The target was a transposase from Alphaproteobacteria, possibly a single domain of it, with this sequence: MSTRAQIAIQLGPEEWAHVYVHFDGYPAHMLPALARWKPEDILSAREIRQVTPEALDCFSPPRDPRILSRPTREFAHLYMWIGCQWVHVVPQADAPGV

The binder was a nanobody (VHH) of 114 residues, which began as: QVQLQESGGGLVQAGGSLRLSCAASGSISSDVNWGWYRQAPGKQREFVAISIRGHNFYAGSVKGRFTISRDNAKNTVYLQMNSLEPEDTAVYYCNVIQGDGDYWGQGTQVTVSA

In silico complex, binder last:
């Protein structure tokens, strides 16, 4: 099942890389599969067709990750590397985030 | 070097509310990622909420019930927990990511009785 997602990795205070994932971007698939991968692996892949425990199936040629000033959900799901683990996050609809 | 101290935990009945606080000692940039995690007995620590540059993100299981907020003047982050359920019972941990530092508090117990 095709469910598009992004993986957001912080490179600096206002610099977040968003790596696209084309297939199976839903949490029940992504979280177990991502557990074997580190942020460096995801960044090196740049653009991913599917994350599995065995491989990062990448586009050829991959596009560079989108660099944004903050984590942004542009597709169905957003994942981040926080506290040395991959997390599925849901943005608050309202800004500011009181 | 940052030290974090959680407070505000306790025993509450289902449907009730609690507000957790986490105070930081030391210099905290406005650019830090400041968040909350929780760990129930026999389970892995799980993400609850995080504040990144004034934008808030939640685990799906708590969205709409929990609200993270921060008071930079007091070097403190809060977690307002409403509509509490027994499944929210856990030790809640405060976390700050600043530069290459990853700082954790000792945790505060929240127990929600039926």
């Amino acid at each position: 099942m095709s469910t598009r997602a992004q993986i957001a990795i912080q490179l600096g205070p206002e610099e977040w890389a968003h790596v696209y994932v084309h297939f199976d971007g839903y949490p029940a698939h992504m979280l177990p599969a991502l557990a074997r991968w580190k942020p460096e692996d995801i960044l090196s892949a740049r653009e991913i067709r599917q994350v599995t425990p065995e491989a990062l199936d990448c586009f050829s040629p991959p596009r560079d990750p989108r660099i944004l000033s903050r984590p942004t959900r542009e597709f169905a799901h957003l994942y981040m590397w926080i506290g040395c683990q991959w997390v599925h996050v849901v943005p608050q609809a309202d800004a500011p985030g009181v | 070097q940052v030290q974090l101290q959680e407070s505000g935990g306790g025993l509450v009945q289902a449907g009730g509310s609690l507000r957790l606080s986490c105070a930081a000692s030391g210099s905290i940039s406005s650019d830090v990622n400041w968040g909350w995690y929780r760990q129930a007995p026999g389970k892995q620590r799980e993400f609850v909420a995080i504040s990144i540059r004034g934008h808030n993100f939640y685990a799906g299981s708590v969205k709409g019930r929990f609200t993270i907020s921060r008071d930079n003047a007091k070097n403190t982050v809060y977690l307002q927990m409403n509509s509490l359920e027994p499944e929210d019972t856990a030790v809640y941990y405060c976390n700050v990511i600043q530069g290459d530092g990853d700082y954790w508090g000792q945790g505060t117990q929240v127990t929600v009785s039926a």

The site combined strand residues of the target, including Q10, W16, M80, I82, V87 and V89 to P91, with loop residues such as E14, R70, P71 and Q92. The starting nanobody met it mainly through CDR2, with further contacts from CDR1 and the framework. Numbering runs sequentially along each chain and follows no antibody scheme. Every effect reported here rests on a computed assessment of a predicted structure, and neither structures nor outcomes were measured.

## Variant 1: F57I

The CDR2 mutation F57I gave a large predicted loss against the starting design. F57 had rested on the target's P71, M80, V89 and P91, whereas the isoleucine variant could not be placed reliably on the target. Isoleucine is hydrophobic too, but its shorter, branched side chain probably could not span this patch as a flat ring did.

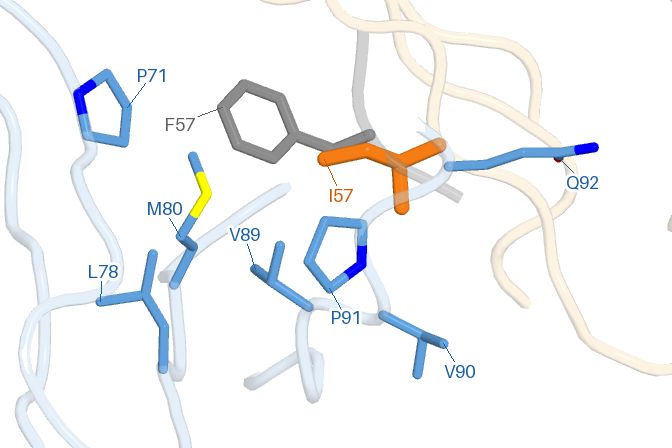
F57I near target P71, M80, V89 and P91, with the old side chain gray, the new one orange and target residues blue. In every panel, a dashed line is a polar contact in that particular model; the description keeps to bonds found in a majority of the models.

## Variant 2: Y58F

Y58F, also in CDR2, raised predicted affinity and became the best design so far. Both rings lay against target Q92, and both residues made a backbone-to-backbone hydrogen bond with target V90, so the tyrosine hydroxyl appeared dispensable. Elsewhere, binder R53 gained a hydrogen bond to the backbone of target S69, while binder I50 and F57 drew away from target I82 and M80, respectively. These mixed shifts did not clearly explain the gain.

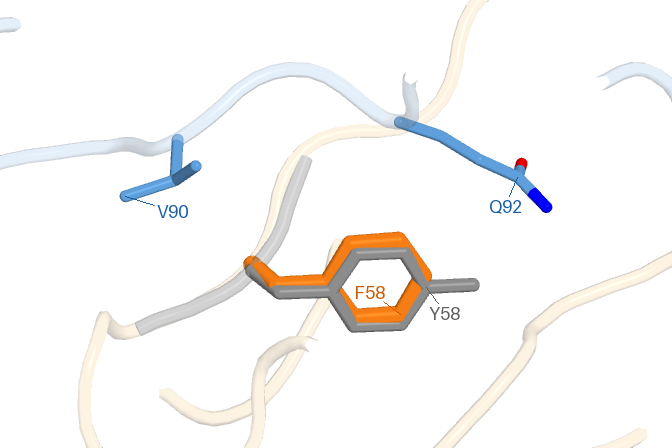
Y58F beside target V90 and Q92.

## Variant 3: I50L

Predicted affinity fell sharply with I50L in CDR2. In the best design so far, I50 only grazed the target's M80 and I82, yet with leucine the model found no convincing binding arrangement. The two residues are the same size, but isoleucine branches at the beta carbon, next to the backbone. That shape may have supported the nanobody's own strand and the neighboring side chains that faced the target.

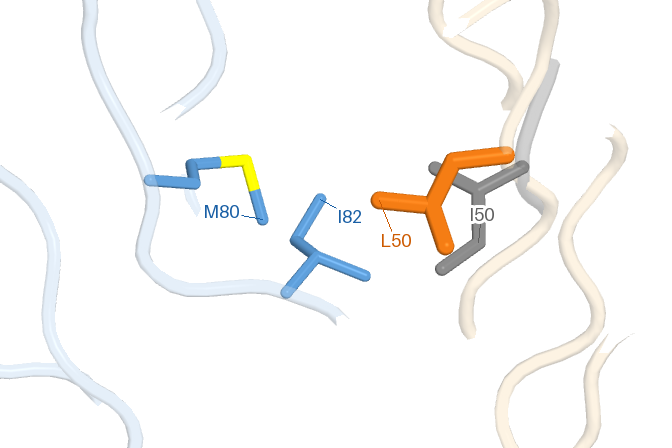
I50L with target M80 and I82.

## Variant 4: I50F

Placing phenylalanine at the same position, I50F, brought a large predicted loss. A bigger side chain could in principle have tightened the light contact with target M80 and I82, but the modelled complex became uncertain. Like leucine, phenylalanine lacks a beta branch, and its rigid ring may also have crowded the interface.

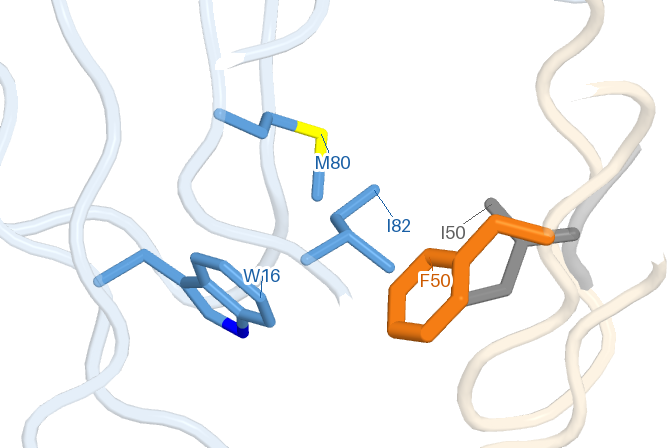
I50F with target W16, M80 and I82.

## Variant 5: D31N

D31N in CDR1 left predicted affinity about the same and was not kept. D31 had placed a negative charge near the target's similarly charged E14, and the neutral asparagine formed a hydrogen bond with that glutamate. The exchange looked favorable chemically, but surrounding water may have screened the repulsion and competed for the new bond.

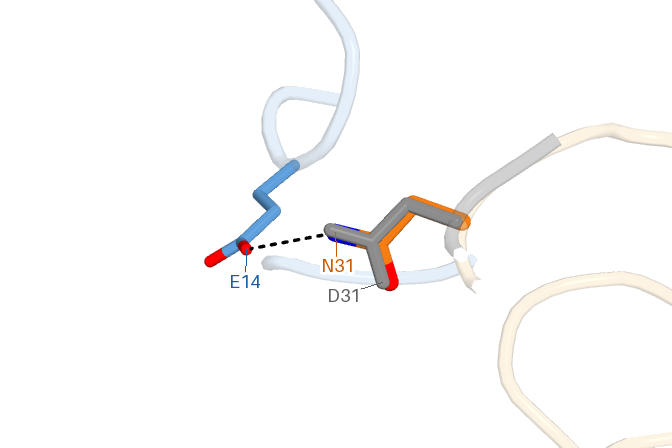
D31N next to target E14.

## Variant 6: R53S

The CDR2 mutation R53S produced a predicted gain and joined Y58F in the best design so far. The arginine had packed against target E14, formed a salt bridge with it and hydrogen-bonded to the backbone of target S69. Serine merely brushed P13, E14 and S69. Meanwhile, binder F57 regained its contact with target M80, and binder D31 no longer sat close to E14. One possible reading is that accommodating the long arginine had kept the loop from settling on the hydrophobic patch, at a cost its polar contacts did not repay.

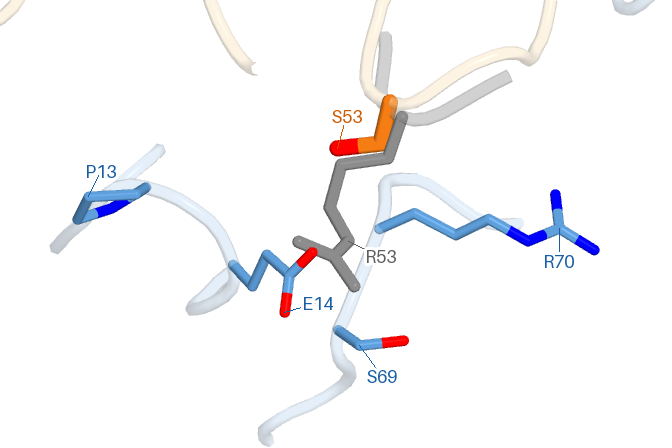
R53S among target P13, E14, S69 and R70.

## Variant 7: F57L

With F57L, predicted affinity was much lower than for the best design so far. The ring had covered target P71, M80, V89 and P91, and replacing it with leucine left no dependable model of the complex. Two differently branched aliphatic residues had now fared alike here, suggesting that the patch called for aromatic breadth as well as hydrophobicity.

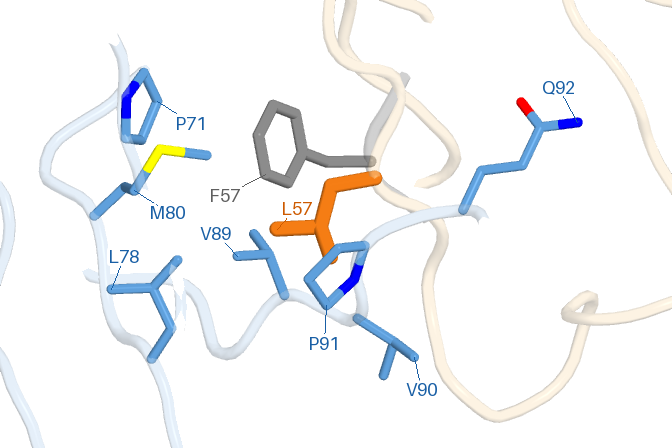
F57L laid onto the earlier design's pose, near target P71, M80, V89 and P91.

## Variant 8: G54Y

G54Y in CDR2 led to a large predicted loss. Neither glycine nor tyrosine made a persistent contact with the target, so direct interactions did not account for it. Glycine can adopt backbone angles that other residues find costly, and it may have allowed the turn that positioned the rest of CDR2.

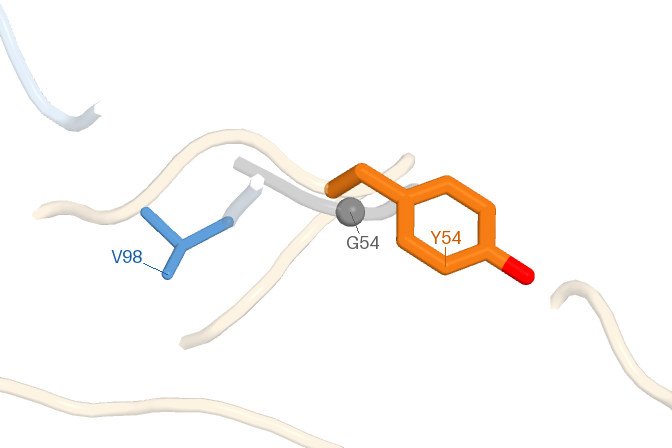
G54Y with target V98.

## Variant 9: I50V

The mutation I50V made little difference to predicted affinity, and isoleucine was retained. By this stage I50 was again packed against target I82, and valine preserved that contact despite having one carbon fewer. Valine shares the beta branch that leucine and phenylalanine lack, which supported the inference that shape near the backbone mattered at this position.

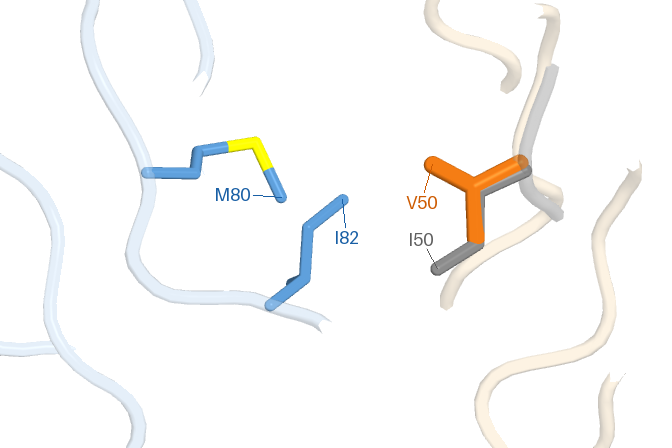
I50V beside target M80 and I82.

## Variant 10: N33E

A large predicted loss followed N33E in CDR1. N33 had hydrogen-bonded to target Q10, while the glutamate variant had no well-defined position on the target. Glutamate is longer, carries a negative charge and cannot donate a hydrogen bond as an amide does. Any of these differences could have spoiled the pairing.

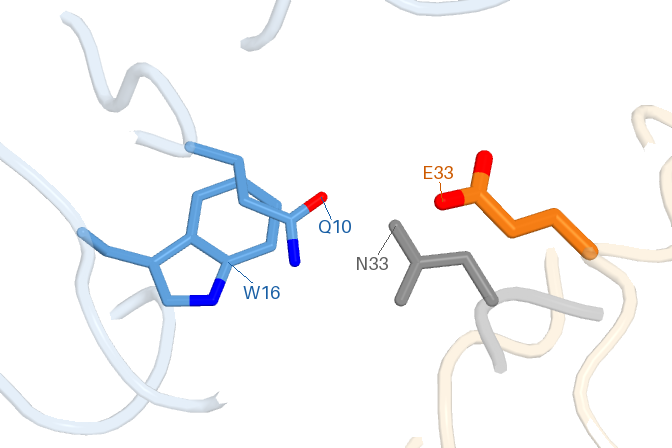
N33E near target Q10 and W16.

## Variant 11: I97L

In CDR3, I97L was roughly neutral for predicted affinity and was not carried forward. Isoleucine had only skimmed target G83, and leucine made similarly faint contact with I82 and G83. The same exchange had been costly at position 50, but here the side chain seemed too peripheral for its branching to matter.

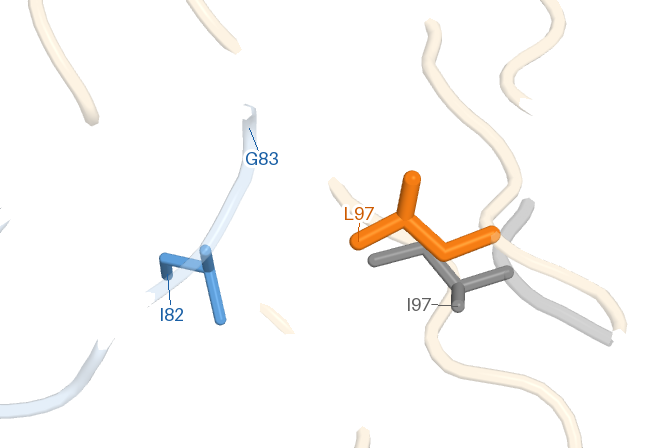
I97L near target I82 and G83.

## Variant 12: I52L

Predicted affinity was far lower after I52L in CDR2. I52 had fitted against three hydrophobic target residues, W16, P71 and M80, and with leucine the binding arrangement could no longer be predicted with confidence. Since size and hydrophobicity were essentially unchanged, the likely cause was the relocated branch, which may have clashed with these residues or disturbed the loop.

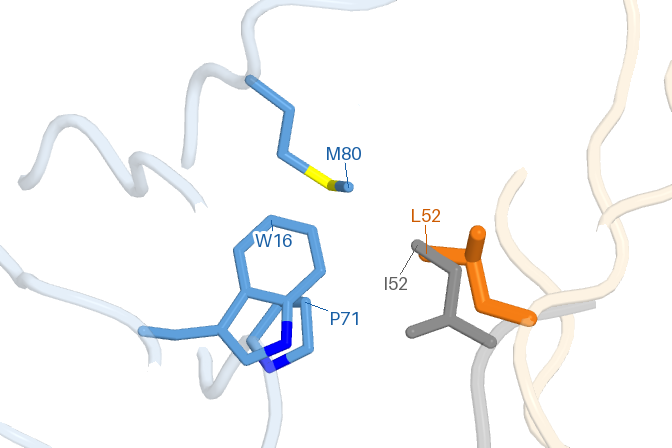
I52L with target W16, P71 and M80.

## Variant 13: F57W

F57W gave a predicted gain and was added to Y58F and R53S in the best design so far. Tryptophan kept the phenylalanine's contacts with target P71, M80, V89 and P91, and extended them to T72, R73, L78 and V90. Its fused rings offer a broad, flat face that suits proline rings and aliphatic side chains. Fuller coverage of the patch was a plausible explanation, consistent with the losses predicted for the smaller isoleucine and leucine.

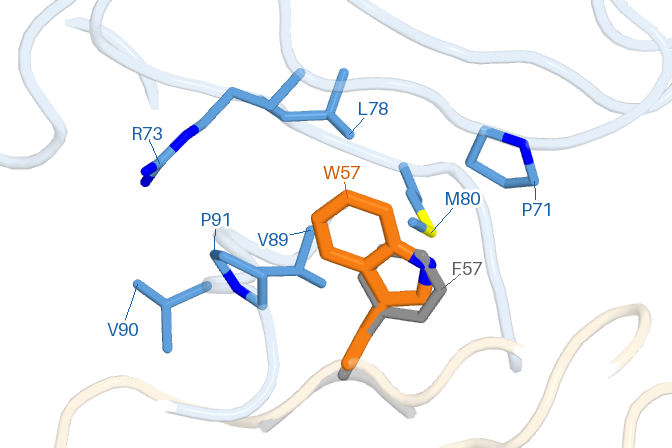
F57W among target P71, R73, L78, M80, V89, V90 and P91.

## Variant 14: D31F

D31F in CDR1 brought no clear change in predicted affinity, so aspartate stayed. It had been in slight contact with target P13, whereas phenylalanine lay against E14. A ring beside a charged, probably exposed side chain may have buried little useful surface. As with asparagine, a new contact from position 31 did not translate into a predicted gain.

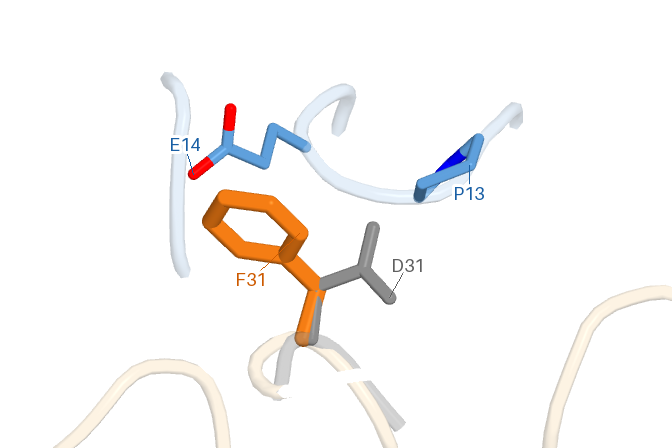
D31F beside target P13 and E14.

## Variant 15: I52F

Enlarging the CDR2 side chain with I52F caused a large predicted loss. Isoleucine's packing against target W16, P71 and M80 gave way to a complex that could not be modelled reliably. The space probably could not accept a ring, and the absence of a beta branch may have contributed, as with leucine.

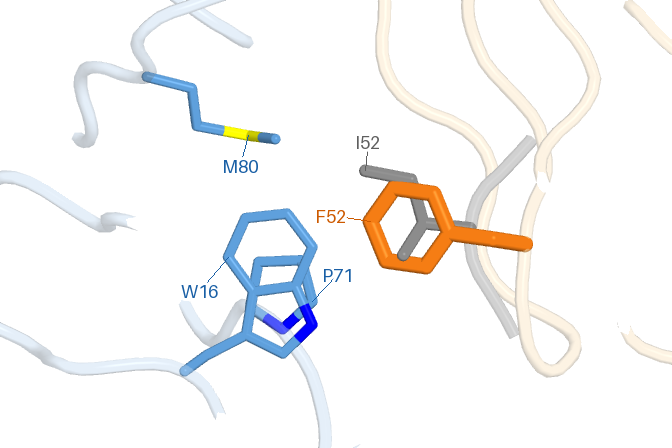
I52F with target W16, P71 and M80.

## Variant 16: I52V

I52V lowered predicted affinity and was set aside, though the loss was milder than with leucine or phenylalanine. Valine still packed against target W16 and P71 but no longer against M80. Its beta branch apparently preserved the general fit, while isoleucine's extra carbon supplied the reach to the methionine.

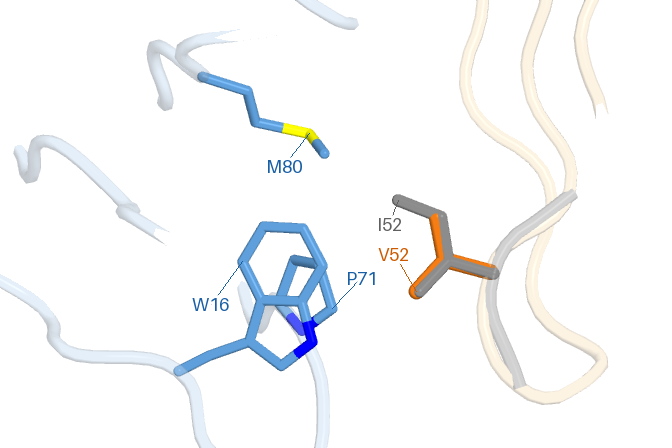
I52V with target W16, P71 and M80.

## Variant 17: D100L

Predicted affinity was essentially unchanged by D100L in CDR3, and the mutation was not adopted. Neither residue made a lasting contact with the target. Exchanging a charge for a hydrophobic group probably mattered little because the position lay away from the interface.

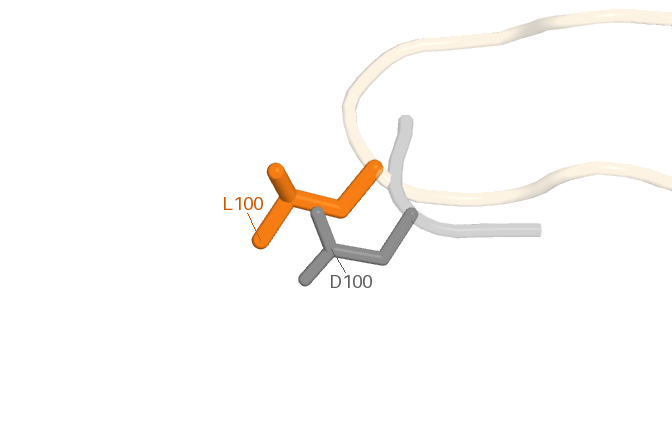
D100L, with no target residue close enough to be drawn.

## Variant 18: W57R

The mutation W57R resulted in a large predicted loss. Tryptophan had covered the target surface from P71 through L78 and M80 to P91, and with arginine no credible binding arrangement emerged. Arginine is long but flexible, and it would have brought a positive charge onto a mostly nonpolar patch bordered by target R73. Size alone seemed no substitute for an aromatic face.

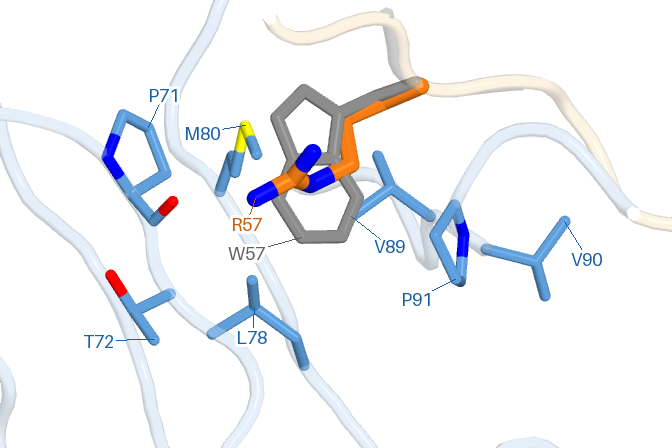
W57R laid onto the earlier design's pose, near target P71, L78, M80, V89 and P91.

## The resulting design

The best design overall was variant 13, which carried R53S, F57W and Y58F, all in CDR2. It showed a large predicted gain over the start, and its interface was modelled with confidence.

Its sequence was: QVQLQESGGGLVQAGGSLRLSCAASGSISSDVNWGWYRQAPGKQREFVAISISGHNWFAGSVKGRFTISRDNAKNTVYLQMNSLEPEDTAVYYCNVIQGDGDYWGQGTQVTVSA

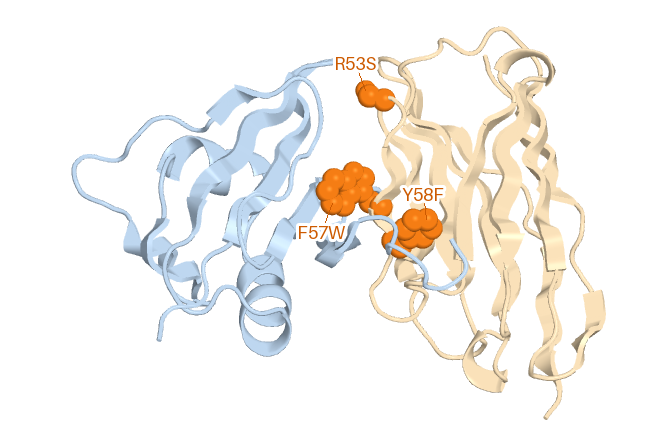
The whole final complex, with the target pale blue, the binder pale orange and the side chains that differ from the start as orange spheres.

## What the target wants from a binder

The predictions favored a closely fitted hydrophobic center supplied by CDR2. Binder position 57 did best with a broad aromatic side chain over target P71, L78, M80, V89 and P91, with tryptophan ahead of phenylalanine. Position 52 favored isoleucine against target W16, P71 and M80, and position 50 accepted either isoleucine or valine beside target I82.

Around this center, the predictions favored asparagine over glutamate at 33 for pairing with target Q10, a small serine over arginine at 53, glycine over tyrosine at 54, and phenylalanine over tyrosine at 58, whose backbone bonded to target V90. Binder H55 and N56 hydrogen-bonded to target R70 and Q92, respectively, while framework F47 packed against target I82, V87 and V89, and K63 against V90. These four positions were never varied, so their preferences remained unknown.

The mutations tried at 31, 97 and 100 offered no clear predicted benefit. The choices to avoid, as far as the predictions showed, were isoleucine, leucine or arginine at 57, leucine or phenylalanine at 50 or 52, shortening 52 to valine, a long acidic side chain at 33, and a bulky ring at 54.